Client: What is the target, and where does the antibody sit on it?

Consultant: It is a rhodanese domain-containing protein from Methylococcales, possibly just one domain of it. The antibody Fv is modelled against strands rich in aromatic side chains and a neighbouring acidic loop. All structures and binding effects here come from computation, not measurement.

Client: The target sequence is: MGLFGNYFGAREGFVKTLYKSGEKKYEGHIKAGKQYGLWTGFYKSGQKKNEVHFENGKKIGLNTIWFENGQKSGEEIYKDDELDGSYTEWFEDGRVKCKAVFKEGVLVEKDGEFVG

The starting antibody is: VH: QVQLTESGPGLVAPSQSLSITCTVSGFSLTKRGVHWVRQPPGKGLEWLVVIASEDFKSYNSALKSRLSISKDNSKSQVFLKMNSLQTDDTAMYYCARLSPDYYWGQGTTLTVSS VL: DIELTQSPATLSVTPGDSVSLSCRASQSLFFELHWYQQKSHESPRLLIKYLLSLESGIPSRFSGSGSGTDFTLSINSVETEDFGMYFCQQPGLFNSTFGGGTKLEIK

The two are predicted to dock like this:
């Protein structure tokens, strides 16, 4: 049943949501009503689409985004729900599209040039 | 305690310019961006602009030609200007910090009327 | 630029009813969707971050669900304090978008 992904009122445990056609769409854990640990999203094909790490409902660490062909489309580093560290985007063919560095949510370098 | 407080002229004639100020406390403008969001009476919220530094500003594309934003870090103030006001610019104007935690000011009303 | 479309514009219910409020994005989002409540004469209040995470102090009768372009805020057994406006938001560092809102009102 497509309604057995997570439901209103979930406070603890594993969450899995499906596409209407039955494939896994995203999954992860809730603790005390908040996302926690690794959350993974999927294309309908089953290929990974996103990986996001949470602590107490806030993004932390490495977030990764992929194109459906399996190539990375983005990598982002978070601290306390803000971009803090490296930021990279790629084209579908794997060439780097953009690189940046953030500090406490503020862009400080883009493509090797200091901003600020 | 994080606080944001808006202040502005209240009533402005059409074709004039709006200048409103957001005064913040409890955090540094050098470390956090401030957003402006407006709400016409009885309607939804419309995001206008963010400033995190003088080199990190981003505007609502539909309003970009009429908006400018600046700040004074030492006074903890953010300044919004909007040119060529029309009556449909009448709204409550909020400043807000929307990352990492969420704080909104109480808003200041702008009425654009002759 | 992402557009968020909320429906219905107004939802009239009796306390005790369970309701679902819809938000549709013009582009696929993963968890980049927040929900706000705004009561009369108040500033917006964040209810849910990243689609699923309840903010501290928000009752468990509120929950978020959905993915891709279709997102839902659910209120199980509406209480009189819940009437007001509800907005979805796509947060962003370089821009942000709000939906047009749904007014939840007493029938």
């Amino acid at each position: 049943m497509g309604l057995f992904g997570n439901y209103f009122g979930a406070r603890e445990g594993f969450v899995k949501t499906l596409y209407k056609s039955g494939e896994k769409k995203y999954e992860g854990h809730i603790k005390a009503g908040k996302q926690y640990g690794l959350w993974t999203g999927f294309y309908k094909s089953g290929q990974k689409k996103n990986e996001v790490h949470f602590e107490n409902g806030k993004k932390i660490g490495l977030n990764t985004i992929w194109f459906e062909n399996g190539q990375k489309s983005g990598e982002e580093i978070y601290k306390d729900d803000e971009l803090d560290g490296s930021y990279t985007e790629w084209f579908e063919d794997g060439r780097v599209k953009c690189k940046a560095v953030f500090k406490e949510g503020v862009l400080v370098e883009k493509d090797g040039e200091f901003v600020g | 305690q994080v606080q944001l407080t808006e202040s502005g002229p209240g009533l402005v004639a059409p074709s004039q310019s709006l200048s409103i100020t957001c005064t913040v406390s409890g955090f540094s403008l050098t470390k956090r961006g401030v957003h402006w969001v407006r709400q016409p009476p009885g309607k939804g919220l419309e995001w206008l602009v963010v400033i995190a530094s003088e080199d990190f500003k981003s505007y609502n594309s539909a309003l970009k030609s009429r908006l400018s934003i600046s700040k004074d870090n030492s006074k903890s103030q953010v300044f919004l200007k909007m040119n060529s006001l029309q009556t449909d610019d009448t709204a409550m104007y909020y400043c807000a910090r929307l990352s990492p935690d969420y704080y909104w000011g109480q808003g200041t009303t702008l009425t654009v009327s002759s | 630029d992402i557009e968020l479309t909320q429906s219905p514009a107004t939802l009239s219910v009796t306390p005790g009813d369970s309701v679902s409020l819809s938000c549709r994005a013009s582009q696929s989002l993963f968890f980049e969707l927040h929900w706000y409540q705004q009561k009369s004469h108040e500033s917006p209040r964040l209810l849910i971050k990243y689609l699923l995470s309840l903010e501290s102090g928000i009752p468990s009768r509120f929950s978020g669900s959905g993915s891709g372009t279709d997102f839902t805020l659910s209120i199980n057994s509406v209480e009189t304090e819940d009437f007001g406006m509800y907005f979805c938001q796509q947060p962003g560092l370089f821009n942000s978008t709000f939906g047009g809102g749904t007014k939840l009102e007493i029938k």

Consultant: H: and L: mark heavy- and light-chain residues, and unprefixed residues are the target's. Numbering is sequential along each chain and follows no antibody scheme. Each trial builds on the best design so far, the current lead.

Client: Explain briefly how L:L93M changes predicted binding. The leucine rests against L83 and F102.

Consultant: It leaves predicted binding about as is, so the starting design stays. Methionine keeps both neighbours and reaches G105, apparently doing much the same hydrophobic job.

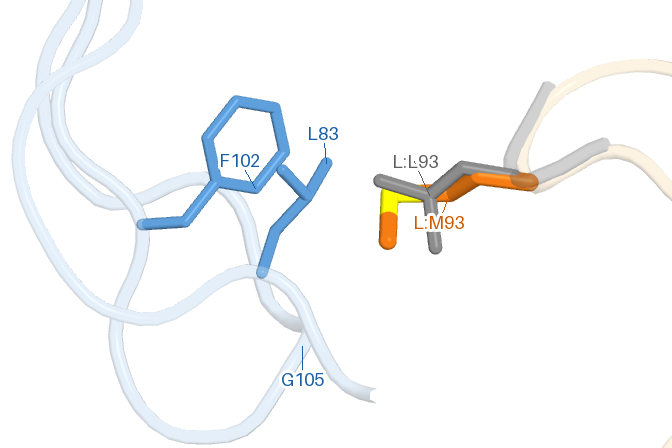
L:L93M beside L83, F102 and G105, with the old side chain gray, the new one orange and target residues blue. In every panel, a dashed line is a polar contact in that particular model; only those that persist from model to model count as bonds in the text.

Client: How would binding shift with H:D55G/H:F56G/H:S99M? H:D55 hydrogen-bonds to the G116 backbone, H:F56 grazes G105 and L107, and H:S99 grazes D81 and E82.

Consultant: It is predicted to weaken, so the substitutions are dropped. None of the new residues holds a steady contact, and H:D101 loses its salt bridge to K58. Adjacent glycines may loosen CDR-H2, though no single substitution can be blamed.

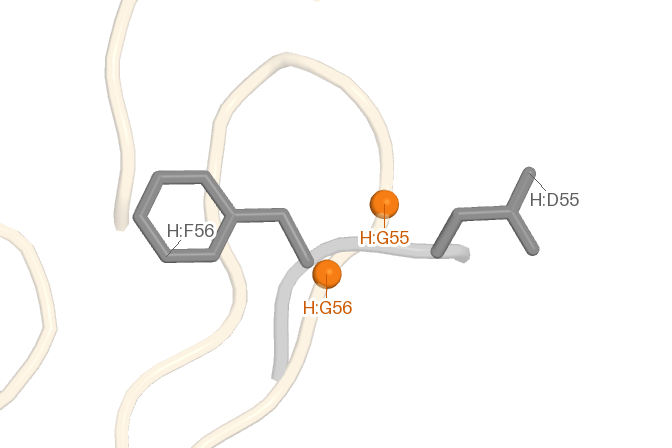
H:F56G and H:D55G, with the old binder laid onto the new pose and no target residue near enough to draw.

Client: Is H:K31G/H:P100K/L:L93V expected to increase affinity? H:K31 skims E104 and V106, H:P100 lies against E82, and L:L93 meets L83 and F102.

Consultant: Yes, an increase is expected, and this becomes the current lead. In a shifted pose, H:G31 forms a backbone-to-backbone hydrogen bond with L107, H:K100 salt-bridges to D80 while still touching E82, and L:V93 meets L83 and Y87. Lysine plausibly suits the acidic loop, and glycine may let the backbones approach, but their contributions cannot be separated.

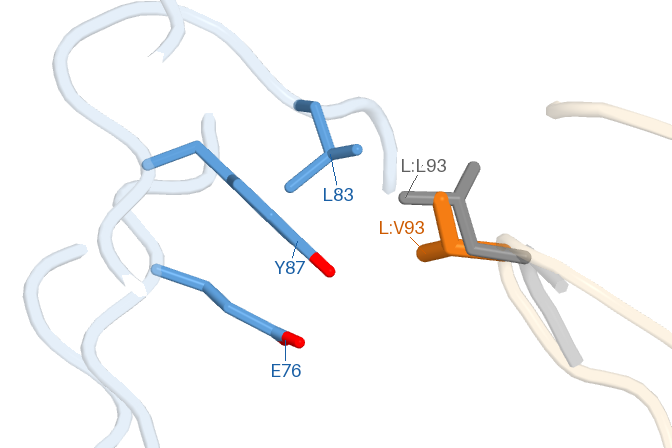
L:L93V near E76, L83 and Y87, with the old binder laid onto the new pose.

Client: Is the H:F56M/L:Y50G variant predicted to bind less or more avidly than the current lead? H:F56 contacts F102, L107 and K110. L:Y50 nestles against F54, K59 and D81, hydrogen-bonding to D81 and, through its backbone, to Q35.

Consultant: Less avidly, by prediction, so it is set aside. Methionine retains L107 and K110, but glycine keeps none of the tyrosine's contacts, and the salt bridge from H:R32 to E82 disappears. Losing the tyrosine seems the likelier cause, although this trial does not isolate it.

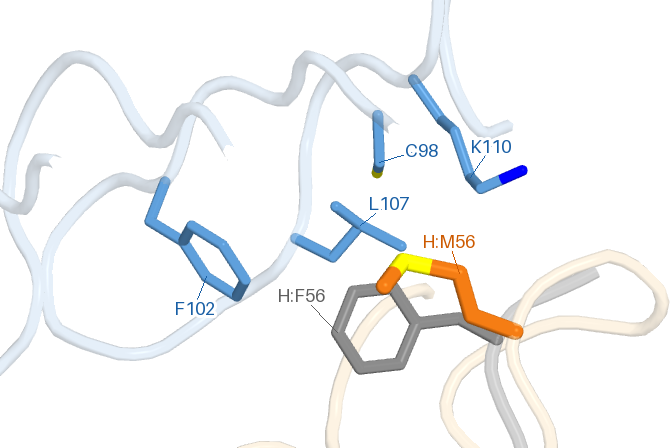
H:F56M among C98, F102, L107 and K110.

Client: How does H:R32K/L:L52H/L:F94T change modelled binding? H:R32 pairs with E82, L:L52 touches F8 and Q35, and L:F94 leans on Y87 and E89.

Consultant: It erodes modelled binding and is not kept. Lysine preserves the salt bridge and histidine hydrogen-bonds to Y26, but threonine hardly reaches Y87 or E89. L:F30 also trades T40, N50 and V52 for K25 and F42. Disturbed aromatic packing may outweigh the new bond.

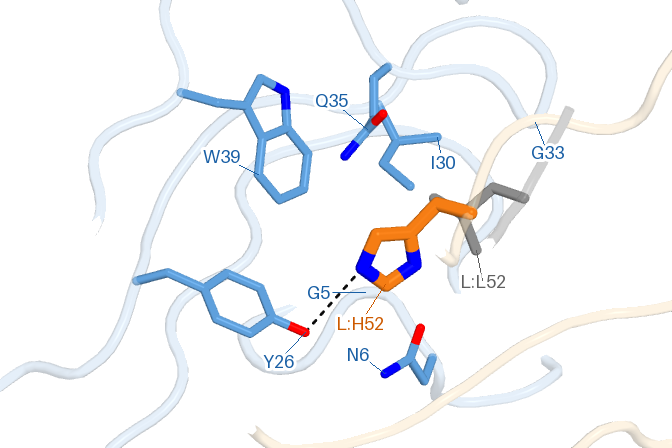
L:L52H with Y26, I30, Q35 and W39 among its neighbours.

Client: How would binding shift if the antibody took on H:S58N/L:L51M? H:S58 has no stable contact, and L:L51 only brushes Y26.

Consultant: It is predicted to strengthen, and both substitutions enter the current lead. Asparagine still has no steady partner, and methionine still only brushes Y26. The L:S67 backbone gains a hydrogen bond to K25, but the contacts do not clearly explain the improvement.

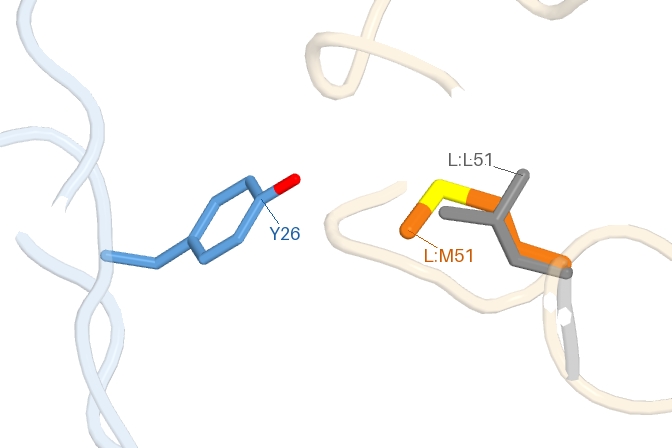
L:L51M beside Y26.

Client: Is H:G31E/H:S53N/H:K100N expected to raise affinity? H:G31 bonds to the L107 backbone, H:S53 grazes L107 and V115, and H:K100 engages D80 and E82.

Consultant: No; a large decrease is expected, so the current lead stands. The pose shifts, and H:E31 loses the backbone bond and sits near the like-charged E104. Both asparagines find hydrogen bonds, but the D80 salt bridge is gone. Adding negative charge while removing positive charge probably suits this acidic surface poorly.

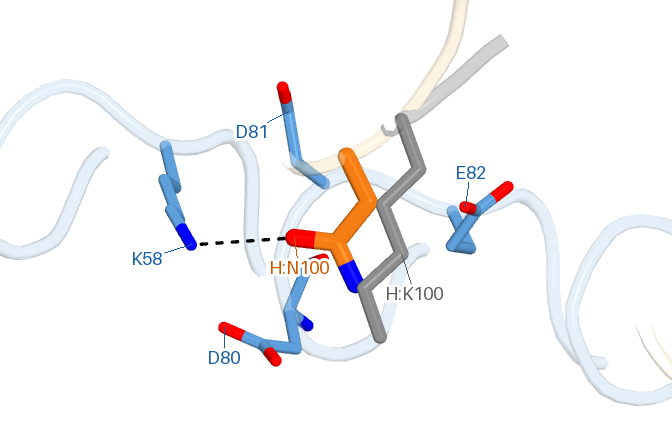
H:K100N near K58, D80, D81 and E82.

Client: Is H:D55E modelled to bind less or more avidly? The aspartate's backbone hydrogen-bonds to K110.

Consultant: About equally avidly in the model, so aspartate stays. Glutamate keeps the same bond, presumably because a backbone contact depends little on side-chain length.

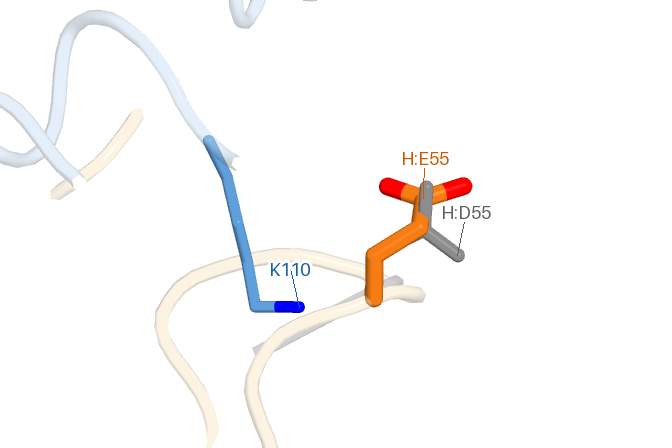
H:D55E beside K110.

Client: Explain what L:Y50S alone does to predicted binding. This is the tyrosine against F54, K59 and D81.

Consultant: It erodes predicted binding, so tyrosine stays. Serine keeps the backbone bond to Q35 but loses the packing and the D81 hydrogen bond, and H:R32 again parts from E82. A hydroxyl alone seems insufficient: the ring likely fills the space and carries that hydroxyl out to D81.

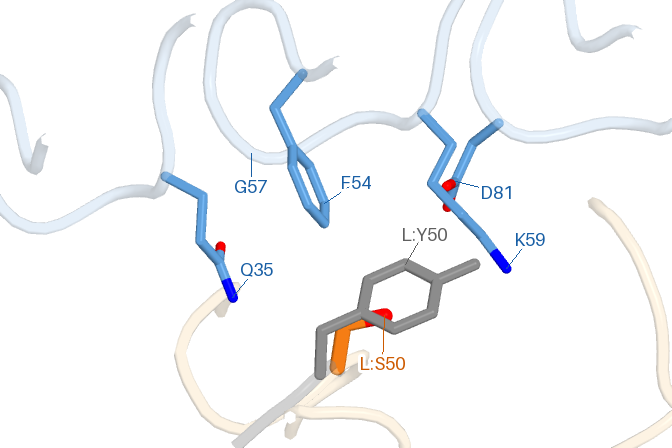
L:Y50S with Q35, F54, G57, K59 and D81.

Client: How would binding shift with L:S28A/L:F30W/L:Y50E? L:S28 skims K49, L:F30 lies across Y26, W39, T40, G41, N50 and V52, and L:Y50 sits as before.

Consultant: It is predicted to weaken sharply, and the set is dropped. The pose moves, and tryptophan rests only on K49 and N50, while alanine still skims K49. Glutamate salt-bridges to K59 but lies close to D81. Charge repulsion, the missing tyrosine and an oversized replacement for L:F30 could all contribute.

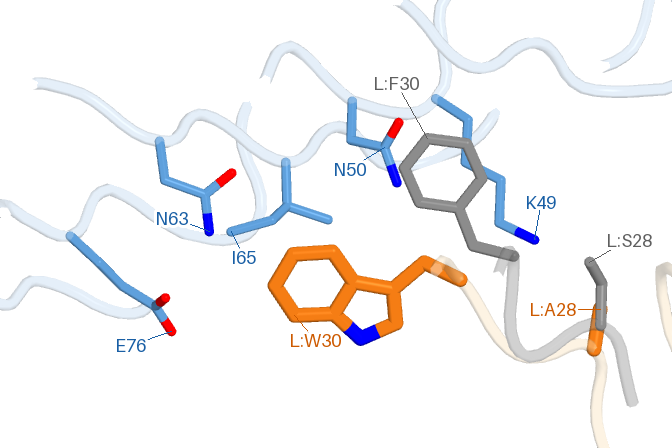
L:F30W and L:S28A near K49, N50, N63, I65 and E76, with the old binder laid onto the new pose.

Client: Is higher affinity expected from H:F56D/H:K100N/L:L52M? H:F56 touches F102, L107 and K110, H:K100 pairs with D80, and L:L52 meets Y7 and Q35.

Consultant: No; a large decrease is expected, and none is kept. In the altered pose, methionine adds Y26 and W39, but aspartate leaves the phenylalanine's partners for V108. Asparagine offers D80 a hydrogen bond in place of a salt bridge, and H:G31 loses L107. Likely costs are putting a charge where a hydrophobic ring sat and removing the lysine.

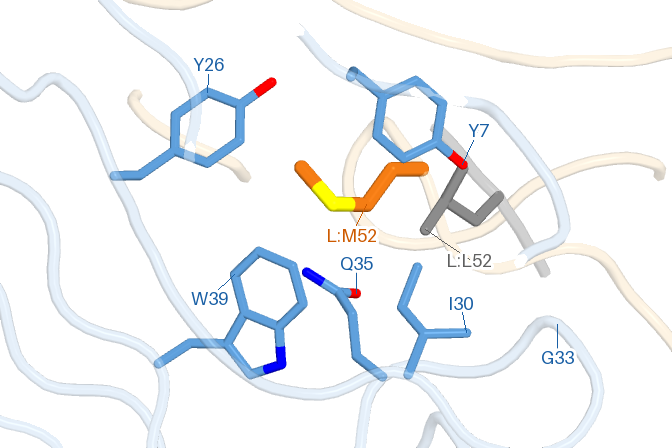
L:L52M among Y7, Y26, I30, Q35 and W39.

Client: Would L:V93A be predicted to bind less or more avidly? The valine rests on L83.

Consultant: About equally avidly, by prediction, so valine remains. Alanine scarcely reaches L83. Together with the methionine trial, this suggests that side-chain size matters little here.

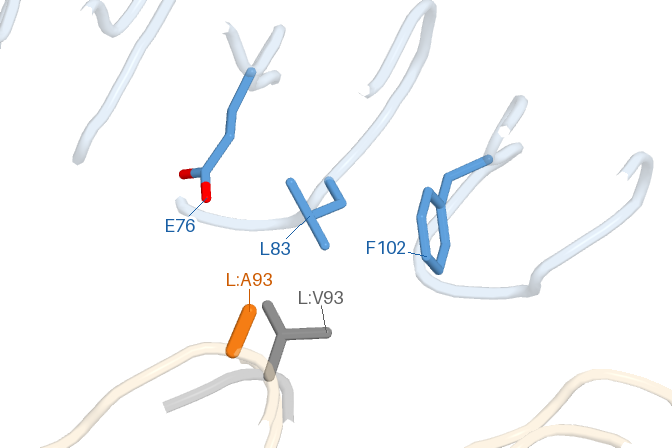
L:V93A near E76, L83 and F102.

Client: How does L:S28I change computed binding? The serine only brushes K49.

Consultant: It leaves computed binding much as it is and is not adopted. Isoleucine reaches Y19, while L:F30 gains K49 but loses W39 and T40, so the changes may cancel.

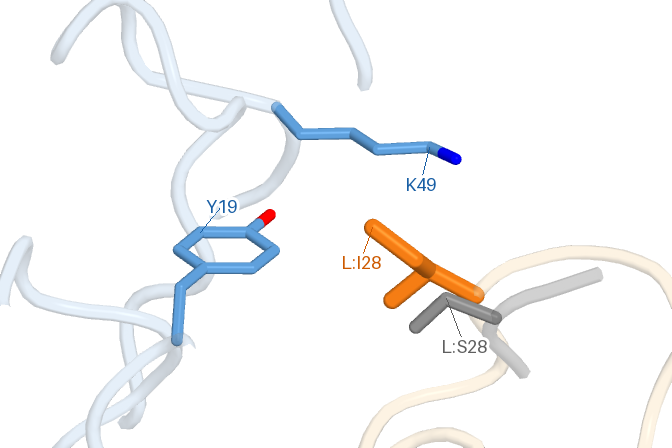
L:S28I with Y19 and K49.

Client: How would binding shift with H:A52V? The alanine just reaches L107.

Consultant: It is predicted to strengthen, and this becomes the current lead. Valine settles against L107, probably filling a hydrophobic gap that alanine leaves. Nearby, H:F56 meets F114, and the H:D55 and H:K57 backbones hydrogen-bond to the F114 backbone.

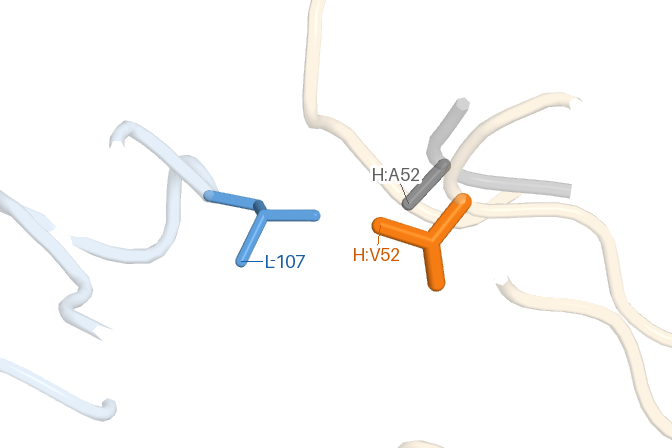
H:A52V beside L107.

Client: Is H:S53D expected to increase affinity? The serine lightly touches L107.

Consultant: No; little change is expected, so serine stays. Aspartate only grazes L107 and V115. The F114 contacts just described vanish without evident cost, which suggests they are not essential.

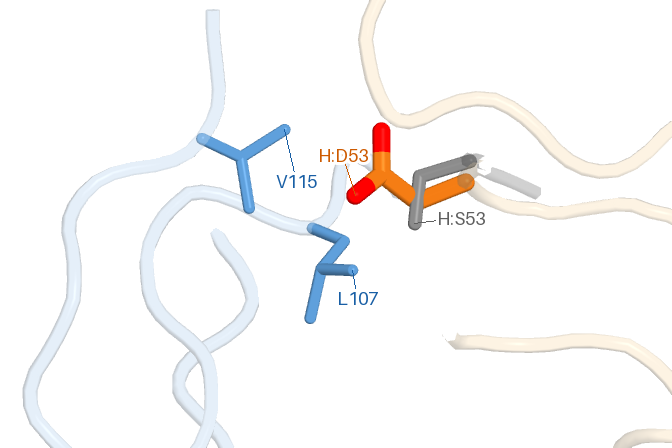
H:S53D near L107 and V115.

Client: Which design is best overall?

Consultant: The one carrying H:K31G/H:A52V/H:S58N/H:P100K/L:L51M/L:L93V. It is predicted to bind far better than the start, and its interface is modelled with confidence.

Its sequence is: VH: QVQLTESGPGLVAPSQSLSITCTVSGFSLTGRGVHWVRQPPGKGLEWLVVIVSEDFKNYNSALKSRLSISKDNSKSQVFLKMNSLQTDDTAMYYCARLSKDYYWGQGTTLTVSS VL: DIELTQSPATLSVTPGDSVSLSCRASQSLFFELHWYQQKSHESPRLLIKYMLSLESGIPSRFSGSGSGTDFTLSINSVETEDFGMYFCQQPGVFNSTFGGGTKLEIK

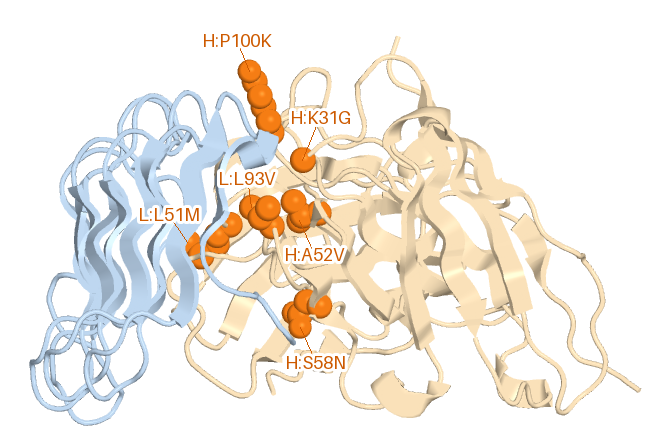
The whole final complex, with the target pale blue, the binder pale orange and side chains that differ from the start as orange spheres.

Client: What does this target want from a binder?

Consultant: On the light chain, the predictions favor well-fitted aromatics. The clearest case is L:Y50, against F54, K59 and D81. L:F30 across the strands and L:F94 against Y87 also look useful, though both are only changed alongside other residues.

At the acidic loop, they favor positive partners: H:K100 for D80, L:K49 for D81 and H:R32 for E82. Around L107, they favor valine at H:52 and, on evidence from grouped substitutions, glycine at H:31 and phenylalanine at H:56. H:N58 and L:M51 help as a pair, for unclear reasons.

The single substitutions at L:28, L:93, H:53 and H:55 make little predicted difference. The predictions argue against shrinking L:Y50, and most strongly against combinations that put an acid at H:31, H:56 or L:50 while also replacing H:K100 or L:F30.